User: The target is a kinase from Actinomycetes, and the binder is an antibody Fv. Every structure and binding call here comes from structure prediction; none is a measurement.
Target sequence: MPVGPRQRLHLTVGLPGVGKTTLARELERAGGALRLTPDEWMLPLFGVHWADFGGKRDVLEGRLIWVAHRVLRVGGSVILDFGCWSSEERWALRAIADLAGADFEMHYVTLPEDERRERAAARWREAPEETFEMTLDDHERFRTSFTPPTNDELHGCSPPPPPPPFDSWPAWASDRWPTLPRLDM
Starting antibody, each chain numbered sequentially: VH: QVHLVQSGAEVKKPGASVKVSCKASGYISRLNVIHWVRQAPGQRLEWMGWITIKRPFTRYSQKFQDRVTITRDTSASTAYMELSSLRSEDTAVYYCALRPSSFFYPALDIWGQGTMVTVSS VL: DIVMTQSPDSLAVSLGERATINCKSSQNLFFYRFQDDGLAWYQQKPGQPPKLLFYWASYRASGVPDRFSGSGSGTDFTLTISSLQAEDVAVYYCHQSLSEPQTFGGGTKVEIK

Structure prediction before any mutation:
Amino acid sequence: MPVGPRQRLHLTVGLPGVGKTTLARELERAGGALRLTPDEWMLPLFGVHWADFGGKRDVLEGRLIWVAHRVLRVGGSVILDFGCWSSEERWALRAIADLAGADFEMHYVTLPEDERRERAAARWREAPEETFEMTLDDHERFRTSFTPPTNDELHGCSPPPPPPPFDSWPAWASDRWPTLPRLDM
Amino acid sequence: QVHLVQSGAEVKKPGASVKVSCKASGYISRLNVIHWVRQAPGQRLEWMGWITIKRPFTRYSQKFQDRVTITRDTSASTAYMELSSLRSEDTAVYYCALRPSSFFYPALDIWGQGTMVTVSS
Amino acid sequence: DIVMTQSPDSLAVSLGERATINCKSSQNLFFYRFQDDGLAWYQQKPGQPPKLLFYWASYRASGVPDRFSGSGSGTDFTLTISSLQAEDVAVYYCHQSLSEPQTFGGGTKVEIK
């Protein structure tokens, strides 16, 4: 069979409460890949979540992508447990895996909405010191902020061109994540 | 329901320091922060920094970082803002504020009543 | 620092008429992660702390009357009072939370003509 021990970028994708991080941990145990879950980094580094730290989540993610690319280039596998709610982010990360000569696998995790919302509510009830309450308005915001993967994304089609004015996905990624250098240079 | 109650008005001379307190009543999580914002008479609101009450994190506006110290007393659920080397331009109402605990709420909805600090000779 | 510029500085409007307040930021306030603009509007009456009206540019805070609306995106934002009431006399401020330091507009004073 063709597949040698090629390194792989795993990307977990889904809304809060779908079990994305549980899947990421399973992948880590099964394959020896380095799991990068930004949520686990934010509290020790900054002590708060996104709303009060002025874009520091994006700063962190840019560095984690840089580390992931370096690990891929030396033949290691990585798991990006980022959520990646936009198609552009997912296409950019696929292009970054290609640039490192690595395979790319997207793990799209979904649940029925009522089940997802109940799991998020249970997390709030169980750990109110460590989580934010997710209101009805918050859940509607999650749905409008999240672009489900398209069939092209799910079937591994060639990436479309990046949005203007960018000439490559690595260029787009460096704009999206300000601490990520241009990896195609 | 969180309420923020601040210490009373202060009159200070130039060169002195002032320490304003902000007590939170009601539930504060480890993720909540207390912001400090001031407003000189007739002027815009000006962000000074923030502190977590239940954790040891602070952030300062660069404009104030040499003269402001924001501290906390976790057991009293209280944040403090101390401004040193006071000048007449520091005459202002000083507010503490925080955002609600819901995830997508990036704005300051809960405000203390304000503390007037007057700096005059 | 992101500079927030409001216009006009003051506005006199007859009761029942429309009041329009503009806010312009020196940088795009689009918050990519959440696909929306990190802009809020506050109302401040004399001797009182600010009261939140809108966040994410157009999302109404609890208890804010329907005559208020927030709109705009990117660098240009608008707060509208469709039919001015006596209790709407106040100073209105826009606020960005996208980057540190968080900054406020200079305010727009709304009065009855």
Step 1 pairs lysine in place of heavy Arg30 with glycine in place of heavy Pro106. Classify the predicted effect on interface affinity: enhancing, neutral or detrimental?

Reply: Detrimental, by a large predicted margin, so the baseline stays as the start. In CDR-H1, Arg30 packs on the target's Glu129, bonds to it through its backbone and forms a salt bridge with Glu130; Lys30 keeps only the packing. In CDR-H3, Pro106 packs on the target's Trp50, while Gly106 has no steady contact. Backbone hydrogen bonds from heavy Phe103 and Phe104 to Asp138 also vanish. Glycine is more flexible than proline, which may loosen the loop, but the pair can't be separated.

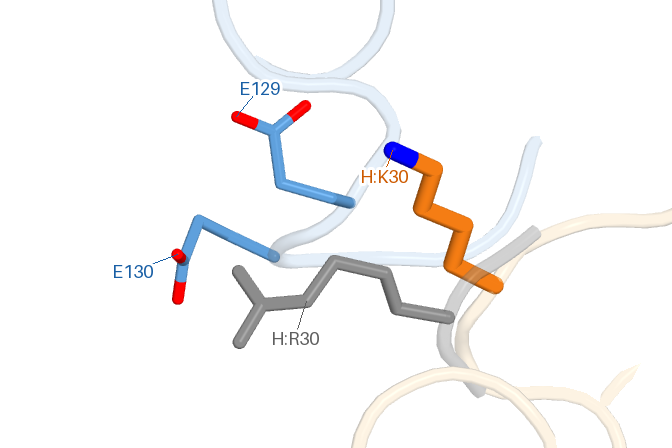
Lysine (orange) in place of heavy Arg30 (gray), near target Glu129 and Glu130 (blue). Dashes in these pictures mark polar contacts in a single prediction; the description keeps to bonds found in a majority of the models.

User: Step 2 puts alanine in place of heavy Phe104 and methionine in place of heavy Pro106. Would you expect these to destabilise the complex?

Reply: No, predicted stability stays about the same, and the baseline is unchanged. Phe104, in CDR-H3, packs on the target's Trp85, Asp138, Arg141 and Phe142. Ala104 packs only on Asp138 but keeps its backbone hydrogen bond there. Met106 merely grazes Ala51, giving up Trp50. Light Phe34 picks up packing on Arg141 and Phe142, which may make up for the lost ring.

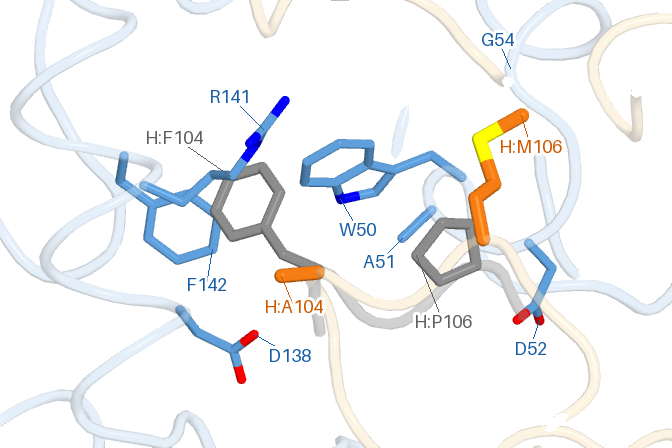
Alanine in place of heavy Phe104 and methionine in place of heavy Pro106, near target Trp50, Asp138, Arg141 and Phe142.

User: Step 3 combines three CDR-H3 mutations: methionine in place of heavy Ser101, glycine in place of heavy Phe104 and threonine in place of heavy Pro106. Do they reduce the predicted hold on the target?

Reply: Yes, the predicted hold is plainly reduced; the baseline stays. Met101 gains packing on the target's Trp124, and Thr106 trades Trp50 for Phe53. Gly104, though, only brushes Trp50 and Arg141 and loses the backbone bond to Asp138. On the light chain, Phe31 leaves Trp50 and Tyr32 leaves Ser86. Having no side chain, glycine offers nothing to replace the phenylalanine packing, a likely factor among the three.

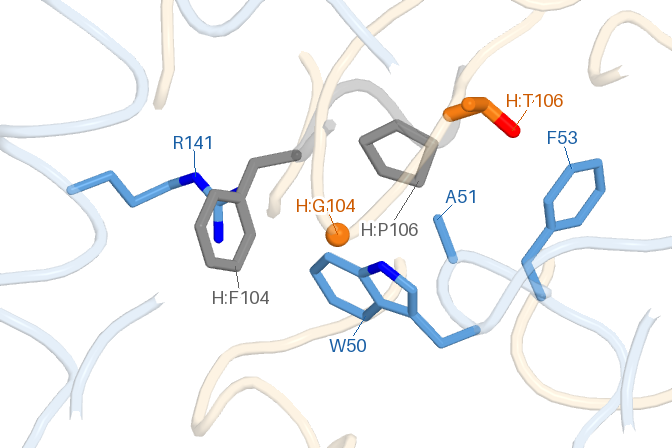
Glycine in place of heavy Phe104 and threonine in place of heavy Pro106, with target Trp50, Ala51, Phe53 and Arg141.

User: Step 4 moves to CDR-H2, with leucine in place of heavy Trp50 and aspartate in place of heavy Phe57. How should this variant rank against the baseline in predicted binding?

Reply: Far below it, so the baseline stands. Heavy Trp50 packs on the target's Val48, and its side chain hydrogen-bonds to the backbone of Asp52; Leu50 makes no steady contact. Phe57 packs on Phe46 and Gly47, which Asp57 only skims. Leucine is smaller and cannot make that side-chain hydrogen bond, which probably contributes, though the two mutations are not tested apart.

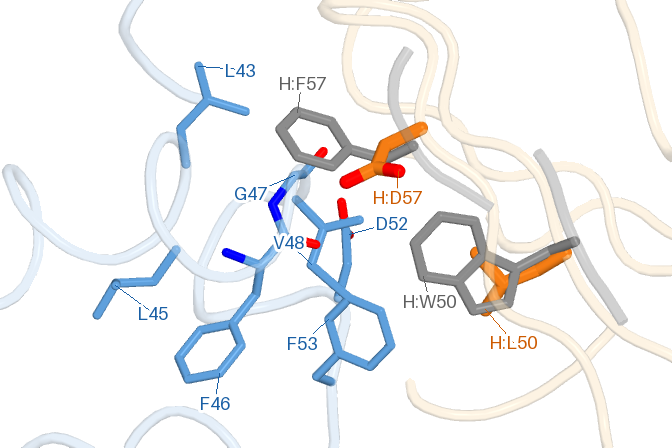
Leucine in place of heavy Trp50 and aspartate in place of heavy Phe57, near target Phe46, Gly47, Val48 and Asp52.

User: Step 5 tries alanine in place of heavy Arg30 and glycine in place of heavy Ser102. Any predicted binding penalty?

Reply: None, and no bonus either; the baseline is kept. Ala30 retains the backbone hydrogen bond and packing at the target's Glu129 but loses the salt bridge with Glu130. In CDR-H3, Gly102 makes the same light contacts as Ser102, with Phe132, Glu133, Thr135 and Asp138. The Glu130 salt bridge therefore seems to add little to the prediction, perhaps because charged groups can interact with water instead.

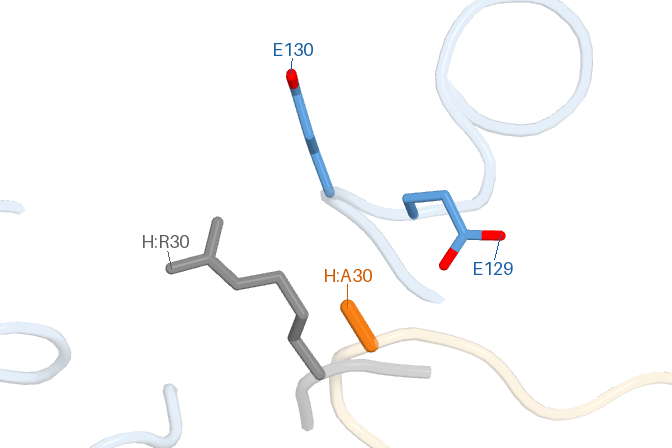
Alanine in place of heavy Arg30, beside target Glu129 and Glu130.

User: Step 6 places asparagine at two positions, in place of heavy Tyr27 and in place of heavy Lys54. Is the variant predicted to bind more strongly?

Reply: No, it appears comparable, and the baseline does not move. Tyr27, in CDR-H1, hydrogen-bonds to Glu129 and the backbone of Pro128 on the target, and Lys54, in CDR-H2, forms a salt bridge with Glu129. Neither asparagine makes a steady contact. Heavy Arg30 also leaves Glu129 and Glu130 to pack on Trp124. Polar groups that lose these partners can bond to water, which may be why so little changes.

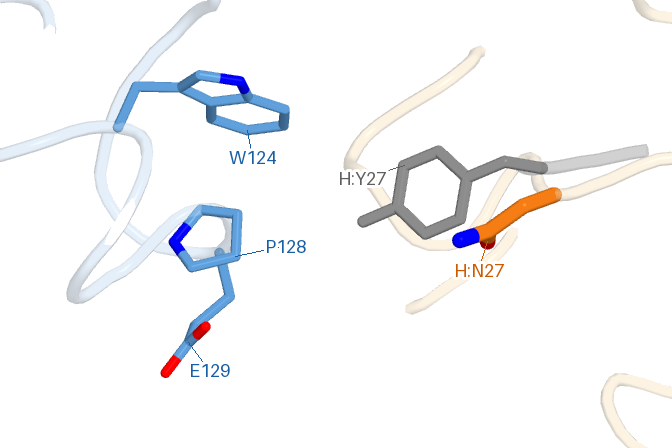
Asparagine in place of heavy Tyr27, near target Trp124, Pro128 and Glu129.

User: Step 7 spans both chains: threonine in place of heavy Leu31, leucine in place of light Arg33 and methionine in place of light Tyr59. Enhancing, neutral or detrimental for predicted affinity?

Reply: Detrimental, and strongly so in the prediction; the baseline remains. Before, heavy Leu31 packs on the target's Glu130, Thr131 and Phe132. Light Arg33, in CDR-L1, forms salt bridges with Asp58 and Glu61, and light Tyr59, in CDR-L2, packs on and hydrogen-bonds to Arg141. The model of the variant is too uncertain to read new contacts. Leucine cannot replace arginine's charge beside two acids, a plausible part of the loss.

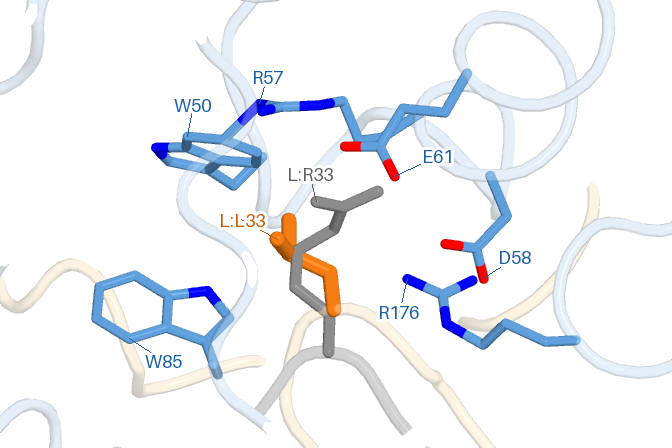
Leucine in place of light Arg33, near target Arg57, Asp58, Glu61 and Arg176.

User: Step 8 has arginine in place of heavy Phe104 and tyrosine in place of light Arg33. Would you expect the complex to be destabilised?

Reply: Yes, markedly, according to the prediction, so the baseline holds. Arg104 packs on the target's Trp50 but gives up Trp85, Asp138, Arg141 and Phe142. Light Tyr33 packs on and hydrogen-bonds to Arg57, without the salt bridges to Asp58 and Glu61. Light Tyr32 also loses Ser86. A positive charge is probably unwelcome where Phe104 sat against Arg141, but each mutation could be costly.

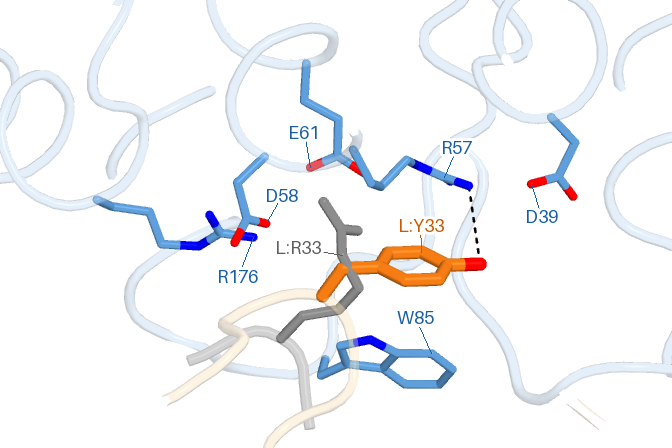
Tyrosine in place of light Arg33, near target Arg57, Asp58 and Glu61.

User: Step 9 uses tyrosine in place of heavy Ser29 and leucine in place of light Phe34. Does that reduce the predicted hold?

Reply: Yes, the hold is expected to weaken plainly, and the baseline stays. Heavy Tyr29, in CDR-H1, only skims the target's Trp124 and Glu133, where Ser29 skimmed Pro128 and Glu129. In CDR-L1, Phe34 packs on Trp50 and Trp85; Leu34 keeps Trp85, adds Phe142 and gains a backbone bond to Ser145. Leucine lacks an aromatic ring to set against Trp50, which may matter, but the whole pose shifts and blurs the cause.

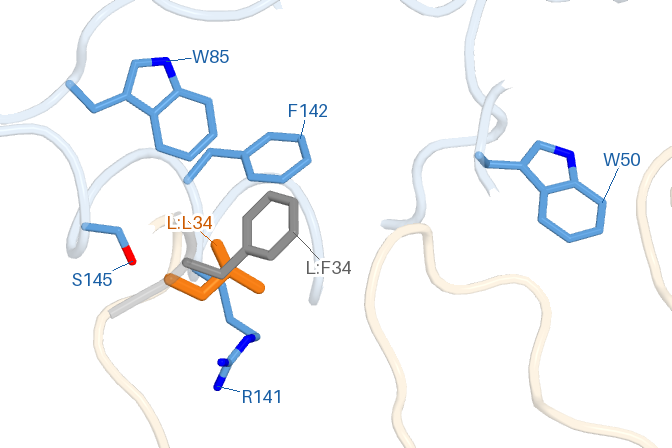
Leucine in place of light Phe34, near target Trp50, Trp85, Phe142 and Ser145.

User: Step 10 brings proline in place of heavy Arg30 and lysine in place of light Ser97. Where does this rank against the baseline?

Reply: Above it, with a plain predicted gain; both mutations enter the new baseline. Pro30 still packs on the target's Glu129 but loses the backbone bond there and the salt bridge with Glu130. Light residue 97, in CDR-L3, has no steady contact before or after. Heavy Lys54, Phe104 and Pro106 each lose a contact too, so the contacts don't explain the gain. Proline's rigidity may help hold CDR-H1 in shape.

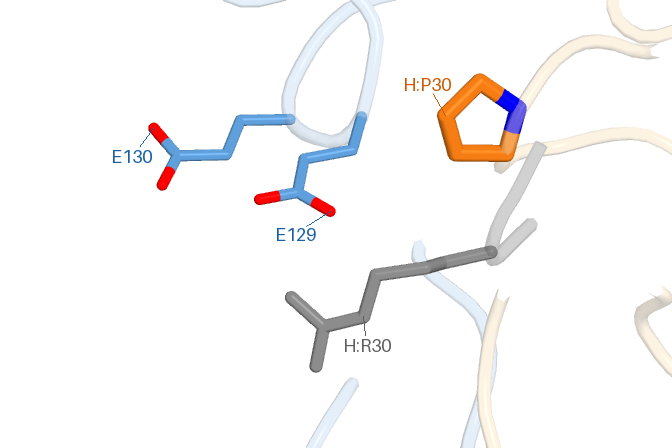
Proline in place of heavy Arg30, beside target Glu129 and Glu130.

User: Step 11 builds on that with phenylalanine in place of heavy Tyr27 and leucine in place of heavy Val33. Any predicted binding penalty?

Reply: None; it's a plain predicted bonus, and both mutations join the baseline. In that baseline, Tyr27 barely reaches the target's Pro128, and Val33 has no steady contact. Phe27 now packs on Trp124, and Leu33 on Val48 and Asp52. Nearby, heavy Ser29 gains Phe132 and Pro30 gains Pro128. The extra greasy surface in CDR-H1 likely helps, though the two shares are unknown.

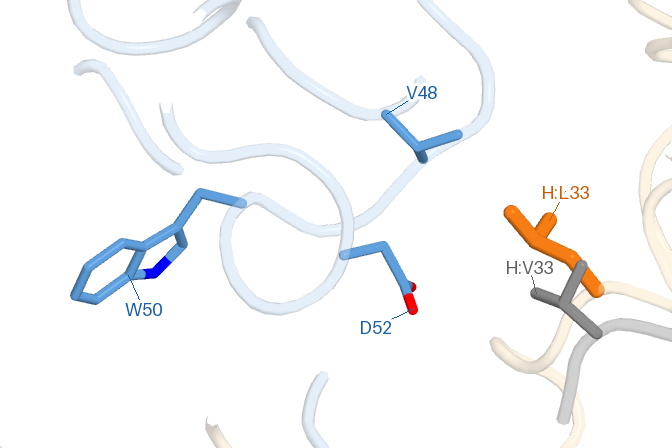
Leucine in place of heavy Val33, near target Val48, Trp50 and Asp52.

User: Step 12 returns valine in place of heavy Leu33 and adds tyrosine in place of heavy Phe103. Is this variant predicted to bind more strongly?

Reply: No, it appears to bind more weakly, by a plain margin; the baseline keeps Leu33 and Phe103. Val33 only grazes the target's Val48 and Asp52. Phe103, in CDR-H3, packs on His49, Trp50, Ala51, Phe132, Met134, Asp138 and Phe142. Tyr103 packs on just Met134 and Phe142, though it keeps the backbone bond to Asp138 and gains one with Glu133. Tyrosine's polar hydroxyl may suit these largely greasy surroundings less well.

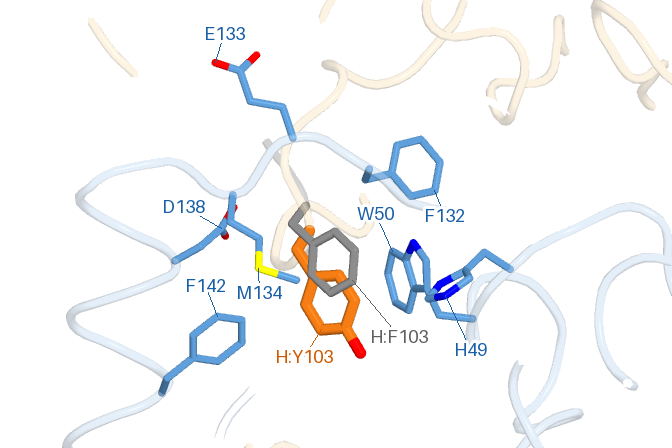
Tyrosine in place of heavy Phe103, near target Trp50, Phe132, Met134, Asp138 and Phe142.

User: Step 13 sets alanine in place of heavy Pro30 and serine in place of light Asp36. Classify the predicted effect: enhancing, neutral or detrimental?

Reply: Detrimental, plainly, in the prediction; the baseline is unchanged. Pro30 packs on the target's Pro128 and Glu129, while Ala30 has just a backbone hydrogen bond to Glu129. Light Asp36, in CDR-L1, packs on and forms a salt bridge with Arg141; Ser36 has no steady contact. Alanine is smaller and less rigid than proline, which may count, but the pair leaves the blame open.

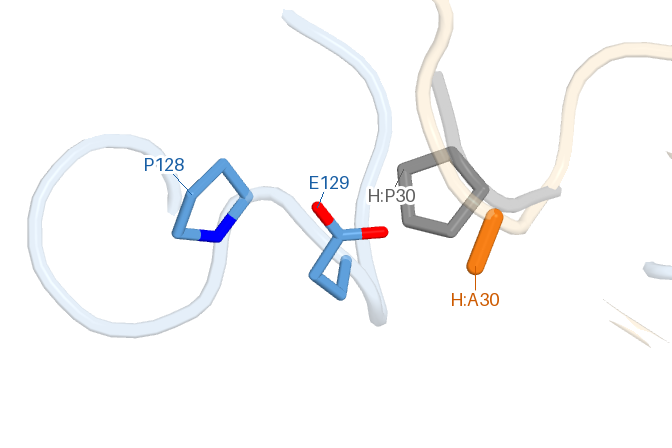
Alanine in place of heavy Pro30, beside target Pro128 and Glu129.

User: Step 14 tests valine in place of heavy Leu31 and tryptophan in place of light Phe34. Should the complex be destabilised?

Reply: No, its predicted stability is about level, so the baseline stays. Val31 loses the target's Leu43 but still packs on His49, Glu129, Glu130, Thr131 and Phe132. Light Trp34 swaps packing on Arg141 and Phe142 for Trp50, keeps Trp85 and adds a backbone bond to Arg141. Both swaps preserve character, greasy for greasy and aromatic for aromatic, which probably explains the small effect.

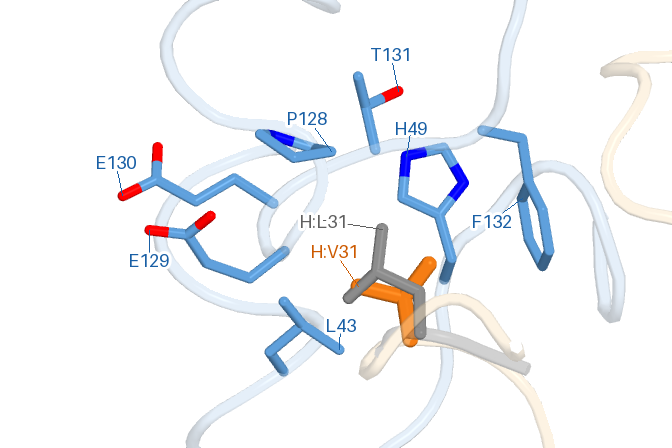
Valine in place of heavy Leu31, near target Leu43, His49, Glu130, Thr131 and Phe132.

User: Step 15 puts methionine in place of heavy Phe103 and valine in place of light Glu100. Does the predicted hold suffer?

Reply: Yes, heavily, by the prediction, and the baseline stands. Met103 packs on the target's Phe132 and Met134 and gains a backbone bond with Glu133, but it loses His49, Trp50, Ala51, Asp138 and Phe142. In CDR-L3, Val100 still packs on Phe53, as Glu100 did. Methionine is greasy but has no aromatic ring, a likely handicap at 103.

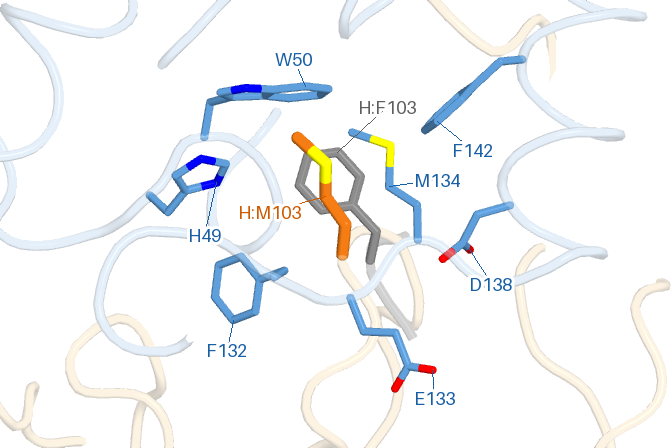
Methionine in place of heavy Phe103, near target His49, Trp50, Phe132, Met134 and Phe142.

User: Step 16 has phenylalanine in place of heavy Leu33 and leucine in place of heavy Phe103. How does it rank?

Reply: Far below the baseline in predicted binding, so nothing is carried forward. Phe33 barely meets the target's Ala51 and loses Val48 and Asp52. Leu103 packs on Phe132 alone. Heavy Ser29 and Arg99 also come away from Phe132. Leucine is smaller than phenylalanine and not aromatic, so it probably cannot fill the same role, though Phe33 may share the blame.

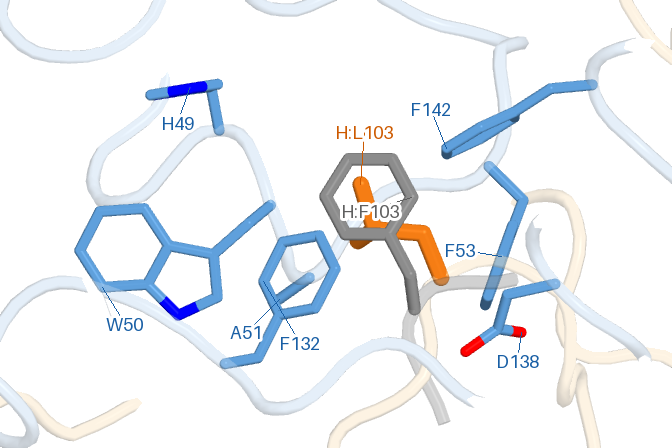
Leucine in place of heavy Phe103, near target His49, Trp50, Phe132, Asp138 and Phe142.

User: Step 17 makes three light-chain mutations: serine in place of Asp36, glutamate in place of Gly38 and arginine in place of Leu98. Any predicted penalty?

Reply: None; a plain bonus is predicted, and all three join the baseline. Ser36 again gives up the target's Arg141. Glu38, in CDR-L1, lightly touches Asp52, Gly54 and Gly55. In CDR-L3, Leu98 only grazes Phe53, whereas Arg98 packs on Gly55 and forms a salt bridge with Asp58. That pairing of opposite charges is a likely contributor, though the trio is not split.

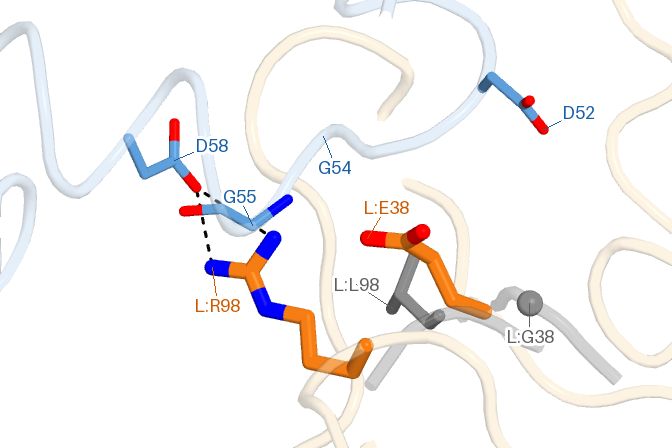
Arginine in place of light Leu98 and glutamate in place of light Gly38, near target Asp52, Gly54, Gly55 and Asp58.

User: Which design is best overall, and what does this target want from a binder?

Reply: The best is this last baseline, predicted to bind far better than the start. It carries heavy Phe27, Pro30 and Leu33 with light Ser36, Glu38, Lys97 and Arg98.
Final antibody: VH: QVHLVQSGAEVKKPGASVKVSCKASGFISPLNLIHWVRQAPGQRLEWMGWITIKRPFTRYSQKFQDRVTITRDTSASTAYMELSSLRSEDTAVYYCALRPSSFFYPALDIWGQGTMVTVSS VL: DIVMTQSPDSLAVSLGERATINCKSSQNLFFYRFQSDELAWYQQKPGQPPKLLFYWASYRASGVPDRFSGSGSGTDFTLTISSLQAEDVAVYYCHQKRSEPQTFGGGTKVEIK

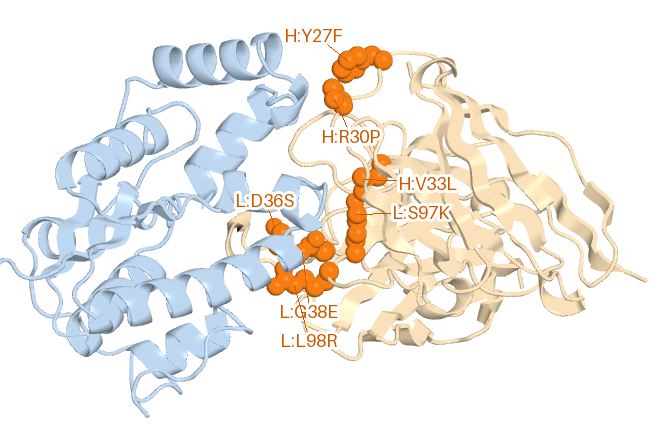
The whole final complex, target pale blue and binder pale orange, with the changed side chains as orange spheres.

The predictions favor phenylalanine at heavy 103, set among the target's Trp50, Phe132, Met134 and Phe142; tyrosine, methionine and leucine all come in weaker variants, each with a partner mutation. They favor leucine at heavy 33, greasy side chains at heavy 31, and phenylalanine at heavy 27 against Trp124. Proline looks best at heavy 30. Heavy Trp50 and Phe57 look worth keeping, though they are only tested together.

On the light chain, Arg33 suits the acids Asp58 and Glu61, and both replacements sit in much weaker variants. Arg98 adds another positive charge near Asp58. Position 34 seems to want an aromatic ring: tryptophan is tolerated, while leucine appears in a weaker pair. Asp36 looks dispensable, at least alongside Glu38 and Arg98.

What to avoid, with the doubt that paired mutations leave, is glycine at heavy 104 or 106, arginine at heavy 104, and trading greasy contacts for polar ones. Losing a polar contact with Glu129 or Glu130 often costs little in these predictions.